# Design review: a nanobody against a Bacillales DUF2290 protein

The target is a DUF2290 domain-containing protein from Bacillales, and the sequence shown may be a single domain of it.

Target sequence: MTISPAKIFIDYKDAKKILKQLEISFIEEKEKATSLRKSDLTKEFITHSYKNDYRNTYRIARENLDYNLLIEEDGSIFQFGYELDGNEKICDLRYAYYEAPSIQVSYEEYLHDLELNIEECGEVFFEEYSQALSEGELKKNVTSVRYDFSIEHRQELIHPVSHIHIGQQNDIRIPVSFIMTPKNFVAFIVRHIYWNKWRIGMIDPHFREDYLSSYSTGEVMGSVLFSAEEKRDLCFKFNV

Starting nanobody (VHH): EVQLVESGGGLVQAGGSLRLSCVASGITIRNSLLAWYRQPPGNERDWVATIQGDEKYYADSVKGRFTVSRDNAKNTLYLQMNSLEPEDTATYYCWDDRSDIWGQGTLVTVSS

The two are predicted to dock like this:
Amino acid sequence: MTISPAKIFIDYKDAKKILKQLEISFIEEKEKATSLRKSDLTKEFITHSYKNDYRNTYRIARENLDYNLLIEEDGSIFQFGYELDGNEKICDLRYAYYEAPSIQVSYEEYLHDLELNIEECGEVFFEEYSQALSEGELKKNVTSVRYDFSIEHRQELIHPVSHIHIGQQNDIRIPVSFIMTPKNFVAFIVRHIYWNKWRIGMIDPHFREDYLSSYSTGEVMGSVLFSAEEKRDLCFKFNV
Amino acid sequence: EVQLVESGGGLVQAGGSLRLSCVASGITIRNSLLAWYRQPPGNERDWVATIQGDEKYYADSVKGRFTVSRDNAKNTLYLQMNSLEPEDTATYYCWDDRSDIWGQGTLVTVSS
Repeated sequence: MTISPAKIFIDYKDAKKILKQLEISFIEEKEKATSLRKSDLTKEFITHSYKNDYRNTYRIARENLDYNLLIEEDGSIFQFGYELDGNEKICDLRYAYYEAPSIQVSYEEYLHDLELNIEECGEVFFEEYSQALSEGELKKNVTSVRYDFSIEHRQELIHPVSHIHIGQQNDIRIPVSFIMTPKNFVAFIVRHIYWNKWRIGMIDPHFREDYLSSYSTGEVMGSVLFSAEEKRDLCFKFNV
Repeated sequence: EVQLVESGGGLVQAGGSLRLSCVASGITIRNSLLAWYRQPPGNERDWVATIQGDEKYYADSVKGRFTVSRDNAKNTLYLQMNSLEPEDTATYYCWDDRSDIWGQGTLVTVSS
């Protein structure tokens, strides 16, 4: 593949522009703003993410700052990561979106409800806020979306090298005929999960062009990674 | 151990030029993802430019004015800054992705 760590990093910066244009406010985790290495996730998060315990997985991510972006209005998180092989080439990509499992207020709204403000407190009460979020009323339905690219785990047709998971506790693997970038993933999420904001944004020609061009940063896979038989399967495609 | 040392900062008039250097040790820069960041006084660190192999990327605010480059023989990263503006005043840092190591910074002041 020709996508590099540098390209992924730049595409992540451009992906944030999509969120800003739709007025989707977010907090960027400071240490992850400079590096998208997959190994930056804490061991605690990784362990719980495999236990099919969505509420605790989300709580741990919030407490350990295992996210790149936190969406302020609904508490949803984005994760972006890659791993390199011995030749400094990308061998693994993981992008994820986790919806908060309970009804959310922003940290600023939380402070305001306690008659405090962010200018006086900063992040002093963030741990208490995170605990309060985890104890809130559960939503009936939560959406999680994960994009995986993994050469190591590929099994032709059975486990496509590039695929999307939707939801938890299932074996859904939607094949993707290209290698996604962070911008591709954010475009997908806003299109479907933030549909009302996206629909309104499409009225603006500048946003429409930025959105429609967002998929140009993906990489078409050659036959070694996406075989002729895999091309016959139903998949998400770029430039059919 | 990986070590990055910036130099070349100073006072320059608006419209002027300056070249920053970042000497790396403990790492080969040929294929490394390296970046320049800057921190304006009282503000957060902002990304300026990235280089990896033959790829170069720039923040919109510096495109066309700044050029990132490297000299593999000297294991040195450069930032050529042209058409400098007062808004370019900042401490400039180099950064290496693999080691997550920052240099100590070099101050650039652009006067009107």

The site on the target combines a helical surface (P5, A6, K7, F9, I10, K13 and K17) with the strand residue Y82 and the loop residues S4, K30, T34, S35, R37 and E88. Numbering runs sequentially along each chain and follows no antibody scheme. All structures and binding effects described here are computed, and none is measured.

In the starting design, binder L33 in CDR1, Q52 and Y57 in CDR2, and framework W47 cover the helical surface, while binder E55 hydrogen-bonds to target S4. Binder Y37, W95 and W102 gather around target T34. In CDR3, D97 pairs with target R37 and Y82, and R98 with target E88. Each mutant is made from and compared with the baseline, the best design up to that point.

## The CDR3 salt bridge and the helical surface

The L33Y+T50A+R98K mutant ranks far lower than the starting design. In the baseline, binder L33 rests against target P5 and A6, T50 grazes target A6 and F9, and R98 forms a salt bridge with target E88. The mutant cannot be placed reliably, so its contacts are unknown. Tyrosine adds bulk and a hydroxyl, alanine removes volume and lysine shortens the reach of the charge, and any of these could contribute.

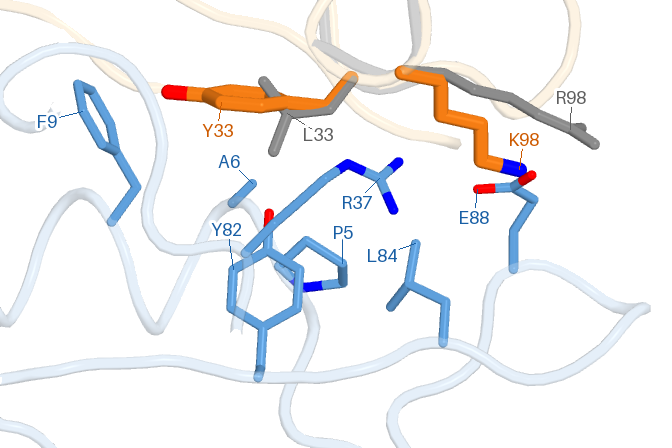
L33Y and R98K are overlaid on the baseline pose near target P5, A6 and E88, with old side chains gray, new ones orange and target residues blue. Dashes in these pictures mark polar contacts in a single prediction; the text counts only contacts that most of the models share.

R98G alone brings a large predicted loss. Glycine removes the side chain that pairs with target E88, and no dependable binding arrangement emerges. The salt bridge probably matters, although glycine may also loosen the CDR3 backbone that presents the neighboring binder D97.

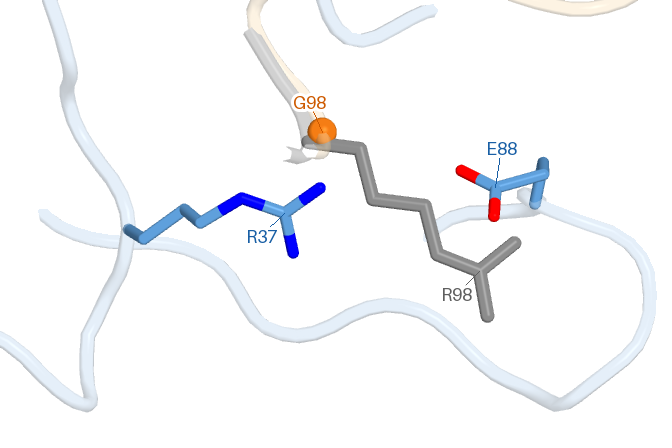
R98G is superimposed on the baseline pose beside target R37 and E88.

With G53L+R98Q, predicted affinity decreases. Binder G53 in CDR2 has no consistent contact with the target, and a neutral glutamine at 98 can offer hydrogen bonds but no salt bridge to target E88. The modelled complex is uncertain. Loss of the charge is a plausible cause, but its effect cannot be separated from that of the leucine.

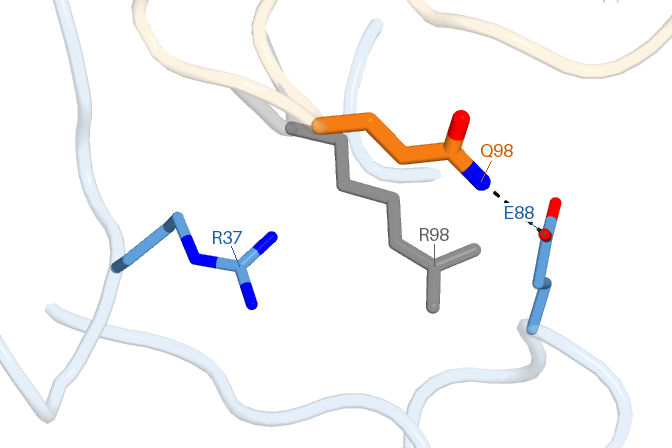
R98Q is shown with target R37 and E88.

The single substitution L33Q is predicted to be severely damaging. Leucine gives target P5 and A6 a nonpolar partner, whereas glutamine brings an amide to side chains that cannot hydrogen-bond with it. The mutant has no reliable placement, but the result suggests that this patch prefers a hydrophobic cover.

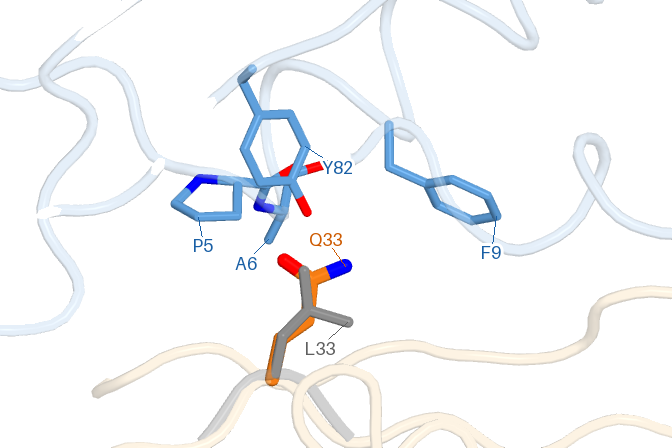
L33Q is laid over the baseline pose among target P5, A6, F9 and Y82.

Predicted affinity falls sharply for L33I+T50G+Y57F. All three binder positions face the helical surface, with Y57 lying against target A6 and I10, and their new contacts are unresolved. Isoleucine moves the branch point at 33, glycine empties position 50, and phenylalanine drops the hydroxyl at 57. A poorer fit to the helix is a reasonable inference, though no single substitution can be blamed.

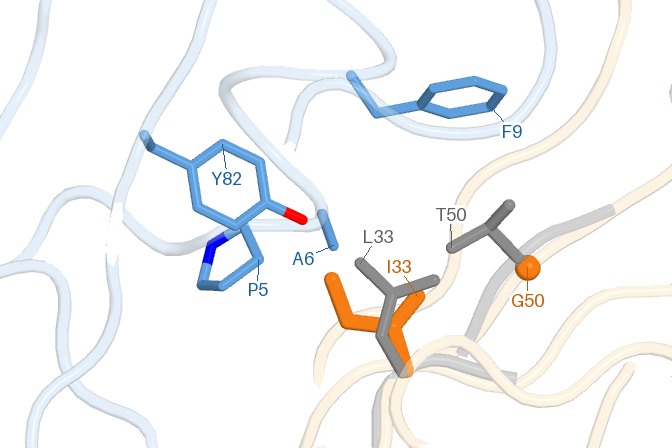
L33I and T50G are overlaid on the baseline pose with target P5, A6, F9 and Y82.

T28I+I29F+R98Q ranks much lower, leaving the starting design as the baseline. Binder T28 and I29 in CDR1 make no lasting target contact, and R98Q again removes the charge opposite target E88. The mutant's position on the target is uncertain. The loss exceeds that of G53L+R98Q, which suggests that the accompanying substitutions matter even away from the interface, perhaps through loop shape.

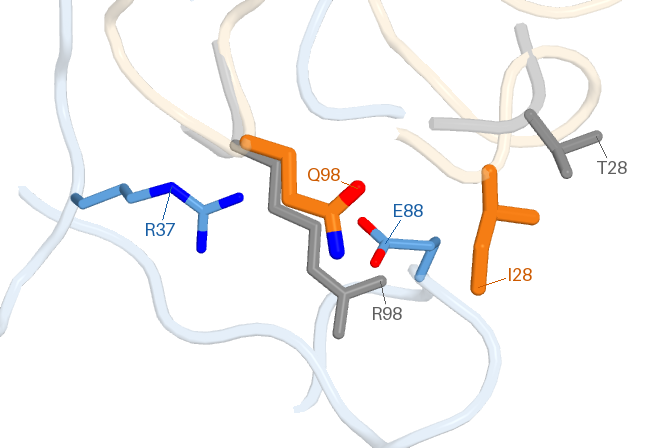
R98Q and T28I are superimposed on the baseline pose, with target R37 and E88 drawn.

## CDR2 and the loop around target R37

T50V+D97E yields a predicted gain and becomes the baseline. Valine replaces the threonine hydroxyl with a methyl group, and a glancing contact becomes nonpolar packing against target F9. Glutamate at 97 keeps the salt bridge to target R37 and the hydrogen bond to target Y82, and its longer chain also lies against that arginine.

Elsewhere, binder W95 picks up target F9 as binder W47 releases it, and binder Y37 loses contact with target T34. Both substitutions add packing with little change in size, so either or both may account for the gain.

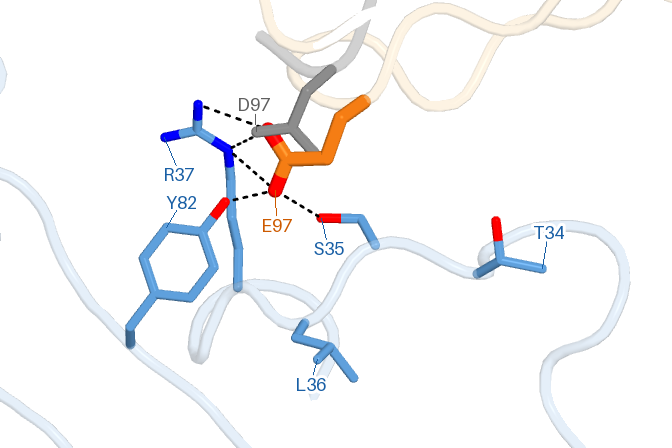
D97E is shown with target T34, S35, L36, R37 and Y82.

On this new baseline, Y57W ranks far lower. Tyrosine contacts target A6 and I10, while tryptophan keeps I10 and trades A6 for K7. The larger ring may sit less well in this setting, but such a modest shift in contacts does not fully explain so large a loss.

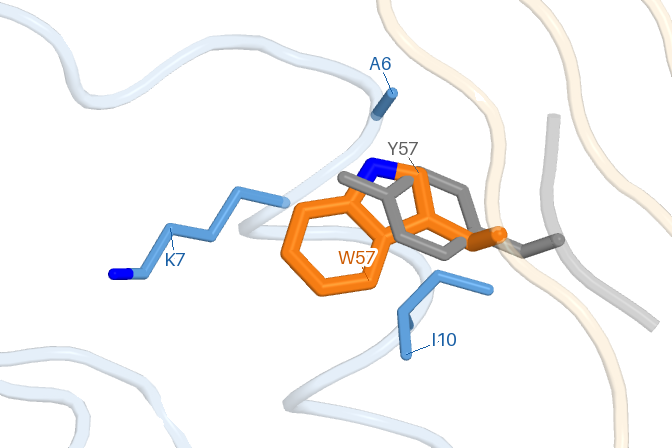
Y57W appears beside target A6, K7 and I10.

E55R causes a steep drop in predicted affinity. The binder's glutamate hydrogen-bonds to target S4, just ahead of the helix, and the arginine mutant finds no well-defined pose. The amino end of a helix generally suits a negative charge, so a long, positive side chain may forfeit both the hydrogen bond and a favorable electrostatic setting.

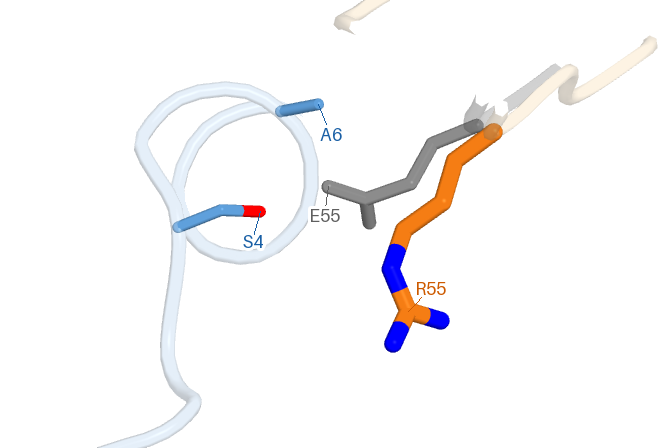
E55R is laid over the baseline pose near target S4 and A6.

## The patch around target A6 and F9

Predicted affinity rises with L33F, which is carried forward alongside T50V+D97E. By now the leucine touches target P5, A6 and F9, and phenylalanine touches the same residues. Its broad, flat ring probably covers them more fully, as aromatic rings pair well with proline and with other aromatics. Binder W47 also regains target F9 while binder W95 loses it, and framework D60 forms a salt bridge with target K17, so a small change in seating may contribute.

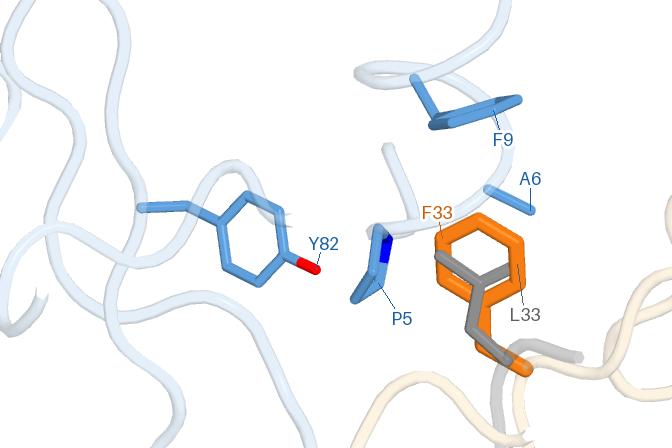
L33F is shown among target P5, A6, F9 and Y82.

Y57W+S99N+D100N ranks far higher, and all three substitutions enter the baseline. This time W57 reaches target K7 while keeping both A6 and I10. In CDR3, position 99 has no persistent contact before or after, and position 100 still only brushes target T34. Binder E97 gains contact with target S35, and target F9 passes from binder W47 back to W95.

Y57W alone is a large predicted loss on the earlier baseline, so tryptophan cannot simply take the credit. The presence of F33, the removal of a negative charge at 100 or a change in CDR3 shape could each allow a better fit, and these mutants do not distinguish among them.

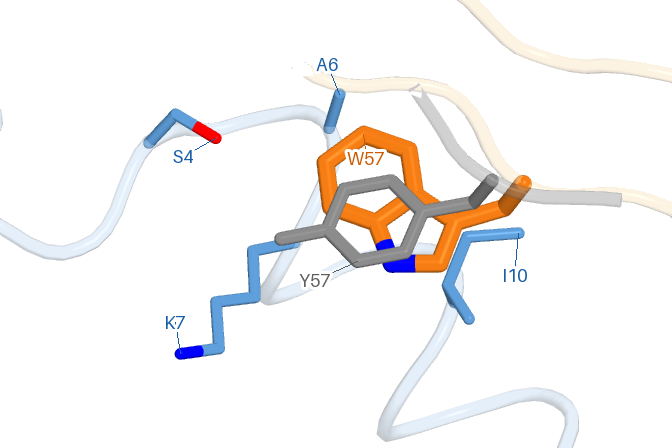
Y57W is drawn with target S4, A6, K7 and I10.

V50G is predicted to be highly damaging. In the baseline, the binder's valine fits against target F9 and I10, and without it the complex cannot be modelled with confidence. Glycine probably leaves a gap over these hydrophobic residues and may also destabilize the binder's local structure.

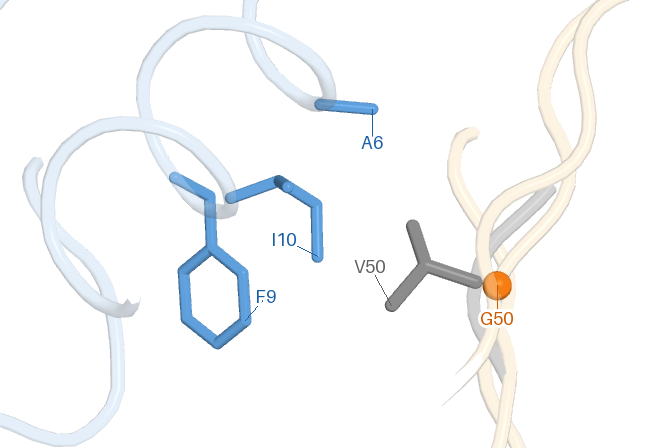
V50G is overlaid on the baseline pose with target A6, F9 and I10.

A large predicted loss follows from Q52K. Binder Q52 both touches target A6 and hydrogen-bonds to its backbone, an interaction sensitive to length and direction. The lysine mutant has no trustworthy pose. Lysine likely fails to reproduce the amide's geometry, and it would bring a positive charge close to the start of the helix.

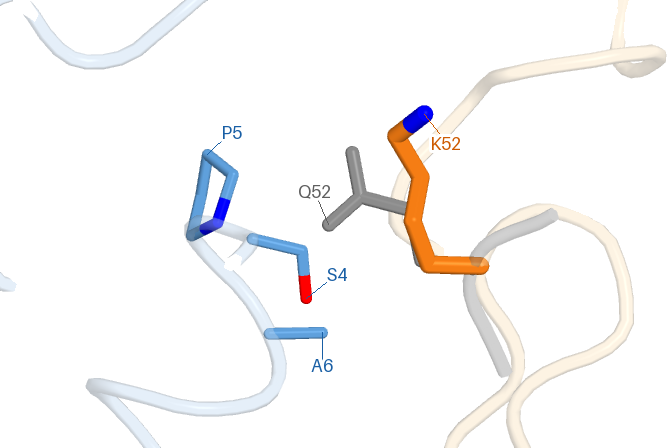
Q52K is superimposed on the baseline pose beside target S4, P5 and A6.

F33I ranks far below the baseline. It removes the ring covering target P5, A6 and F9, and the resulting contacts cannot be assigned reliably. Hydrophobicity alone seems insufficient here: isoleucine is smaller and branches next to the backbone, which may keep it from spanning the patch.

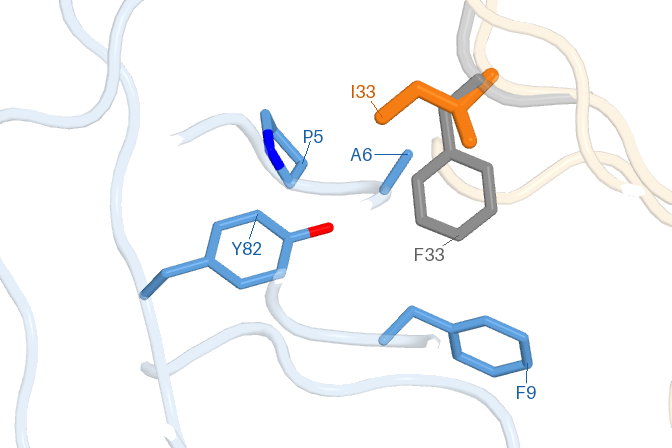
F33I is shown with target P5, A6, F9 and Y82.

For F33W, predicted affinity decreases, though less steeply than for isoleucine. Tryptophan retains target P5, A6 and F9 and extends to S35, and binder Y37 returns to target T34. However, binder V50 and W95 both lose target F9, and binder E55 loses its hydrogen bond to target S4. The larger ring appears to make room at its neighbors' expense, so F33 stays.

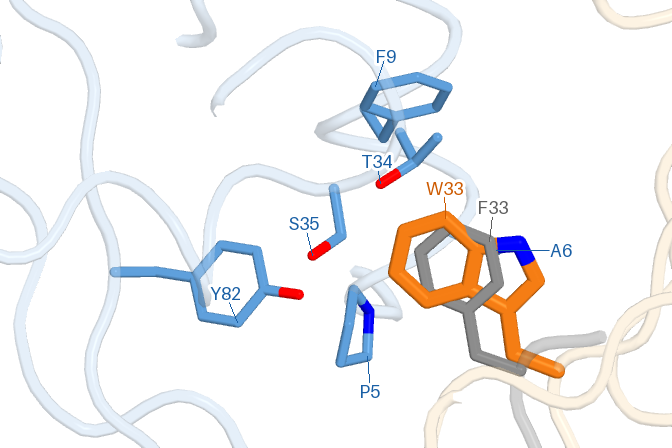
F33W appears among target P5, A6, F9, T34, S35 and Y82.

## Where the helical surface meets the T34–R37 loop

F33S+W95R+N100F produces a heavy predicted loss. In the baseline, binder F33 covers the helical patch, W95 spans target F9, T34 and S35, and N100 only skims target T34. No reliable complex is predicted for the mutant. Exchanging both aromatic partners of target F9 for polar or charged residues is a likely cause, although the substitutions are not tested separately.

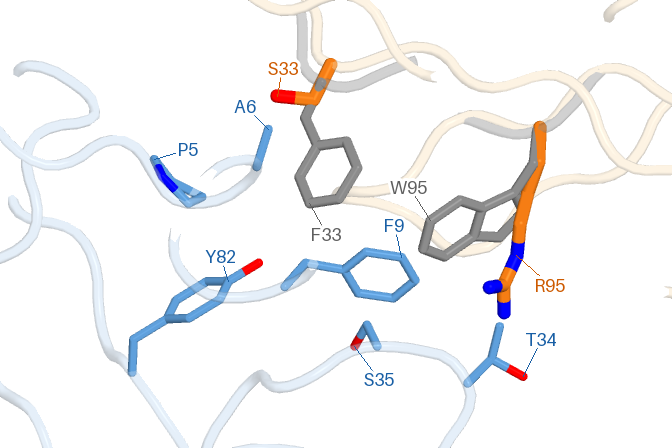
F33S and W95R are laid over the baseline pose with target P5, A6, F9, T34 and S35.

Q52I+E97Y ranks much lower, and the baseline is unchanged. The isoleucine side chain cannot hydrogen-bond to the backbone of target A6. Tyrosine cannot form a salt bridge with target R37, and it puts a bulky ring where glutamate also meets target S35 and Y82. With the mutant's placement unresolved, either substitution or both could be responsible.

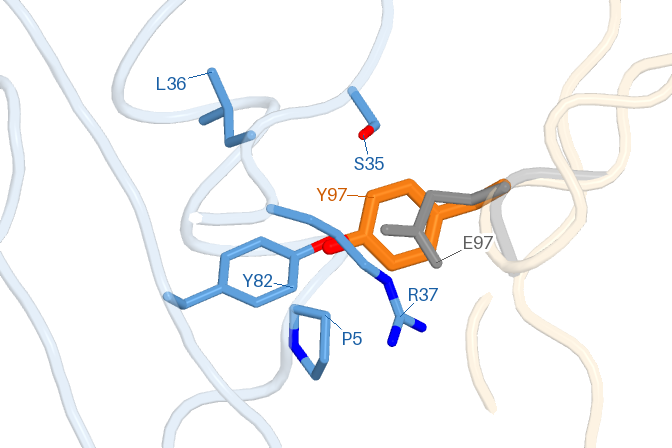
E97Y is overlaid on the baseline pose near target S35, R37 and Y82.

## The whole interface

The best design is the starting nanobody with L33F+T50V+Y57W+D97E+S99N+D100N. It ranks far higher than the start, and its interface is predicted with confidence.

Final sequence: EVQLVESGGGLVQAGGSLRLSCVASGITIRNSFLAWYRQPPGNERDWVAVIQGDEKWYADSVKGRFTVSRDNAKNTLYLQMNSLEPEDTATYYCWDERNNIWGQGTLVTVSS

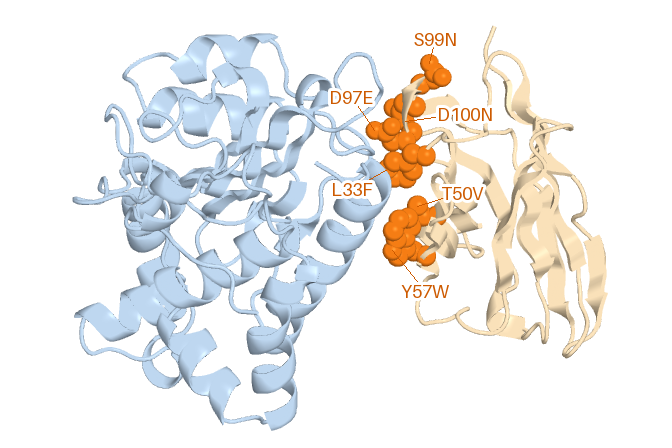
The final complex has the target in pale blue and the binder in pale orange, with side chains that differ from the start as orange spheres.

The predictions favor a closely fitted hydrophobic cover over target P5, A6, F9 and I10. At binder position 33, phenylalanine does better than leucine or tryptophan, while isoleucine and glutamine fare badly. Valine suits position 50, and binder W95 links target F9 to the T34 and S35 loop, with framework W47 and W102 adding further packing. Position 57 carries an aromatic ring, but tryptophan is supported only in the company of F33, N99 and N100, where it keeps contact with target A6.

Around that cover, the favored design matches polar groups to specific partners. Binder Q52 meets the backbone of target A6, E55 meets target S4, E97 meets target R37 and Y82, and R98 meets target E88. Framework E44 and D60 add salt bridges to target K30 and K17, respectively, though neither is tested by substitution. The predictions argue against glycine at binder positions 50 and 98, positive charge at 52 and 55, and combinations that strip aromatic rings from around target F9 or remove the CDR3 salt bridges.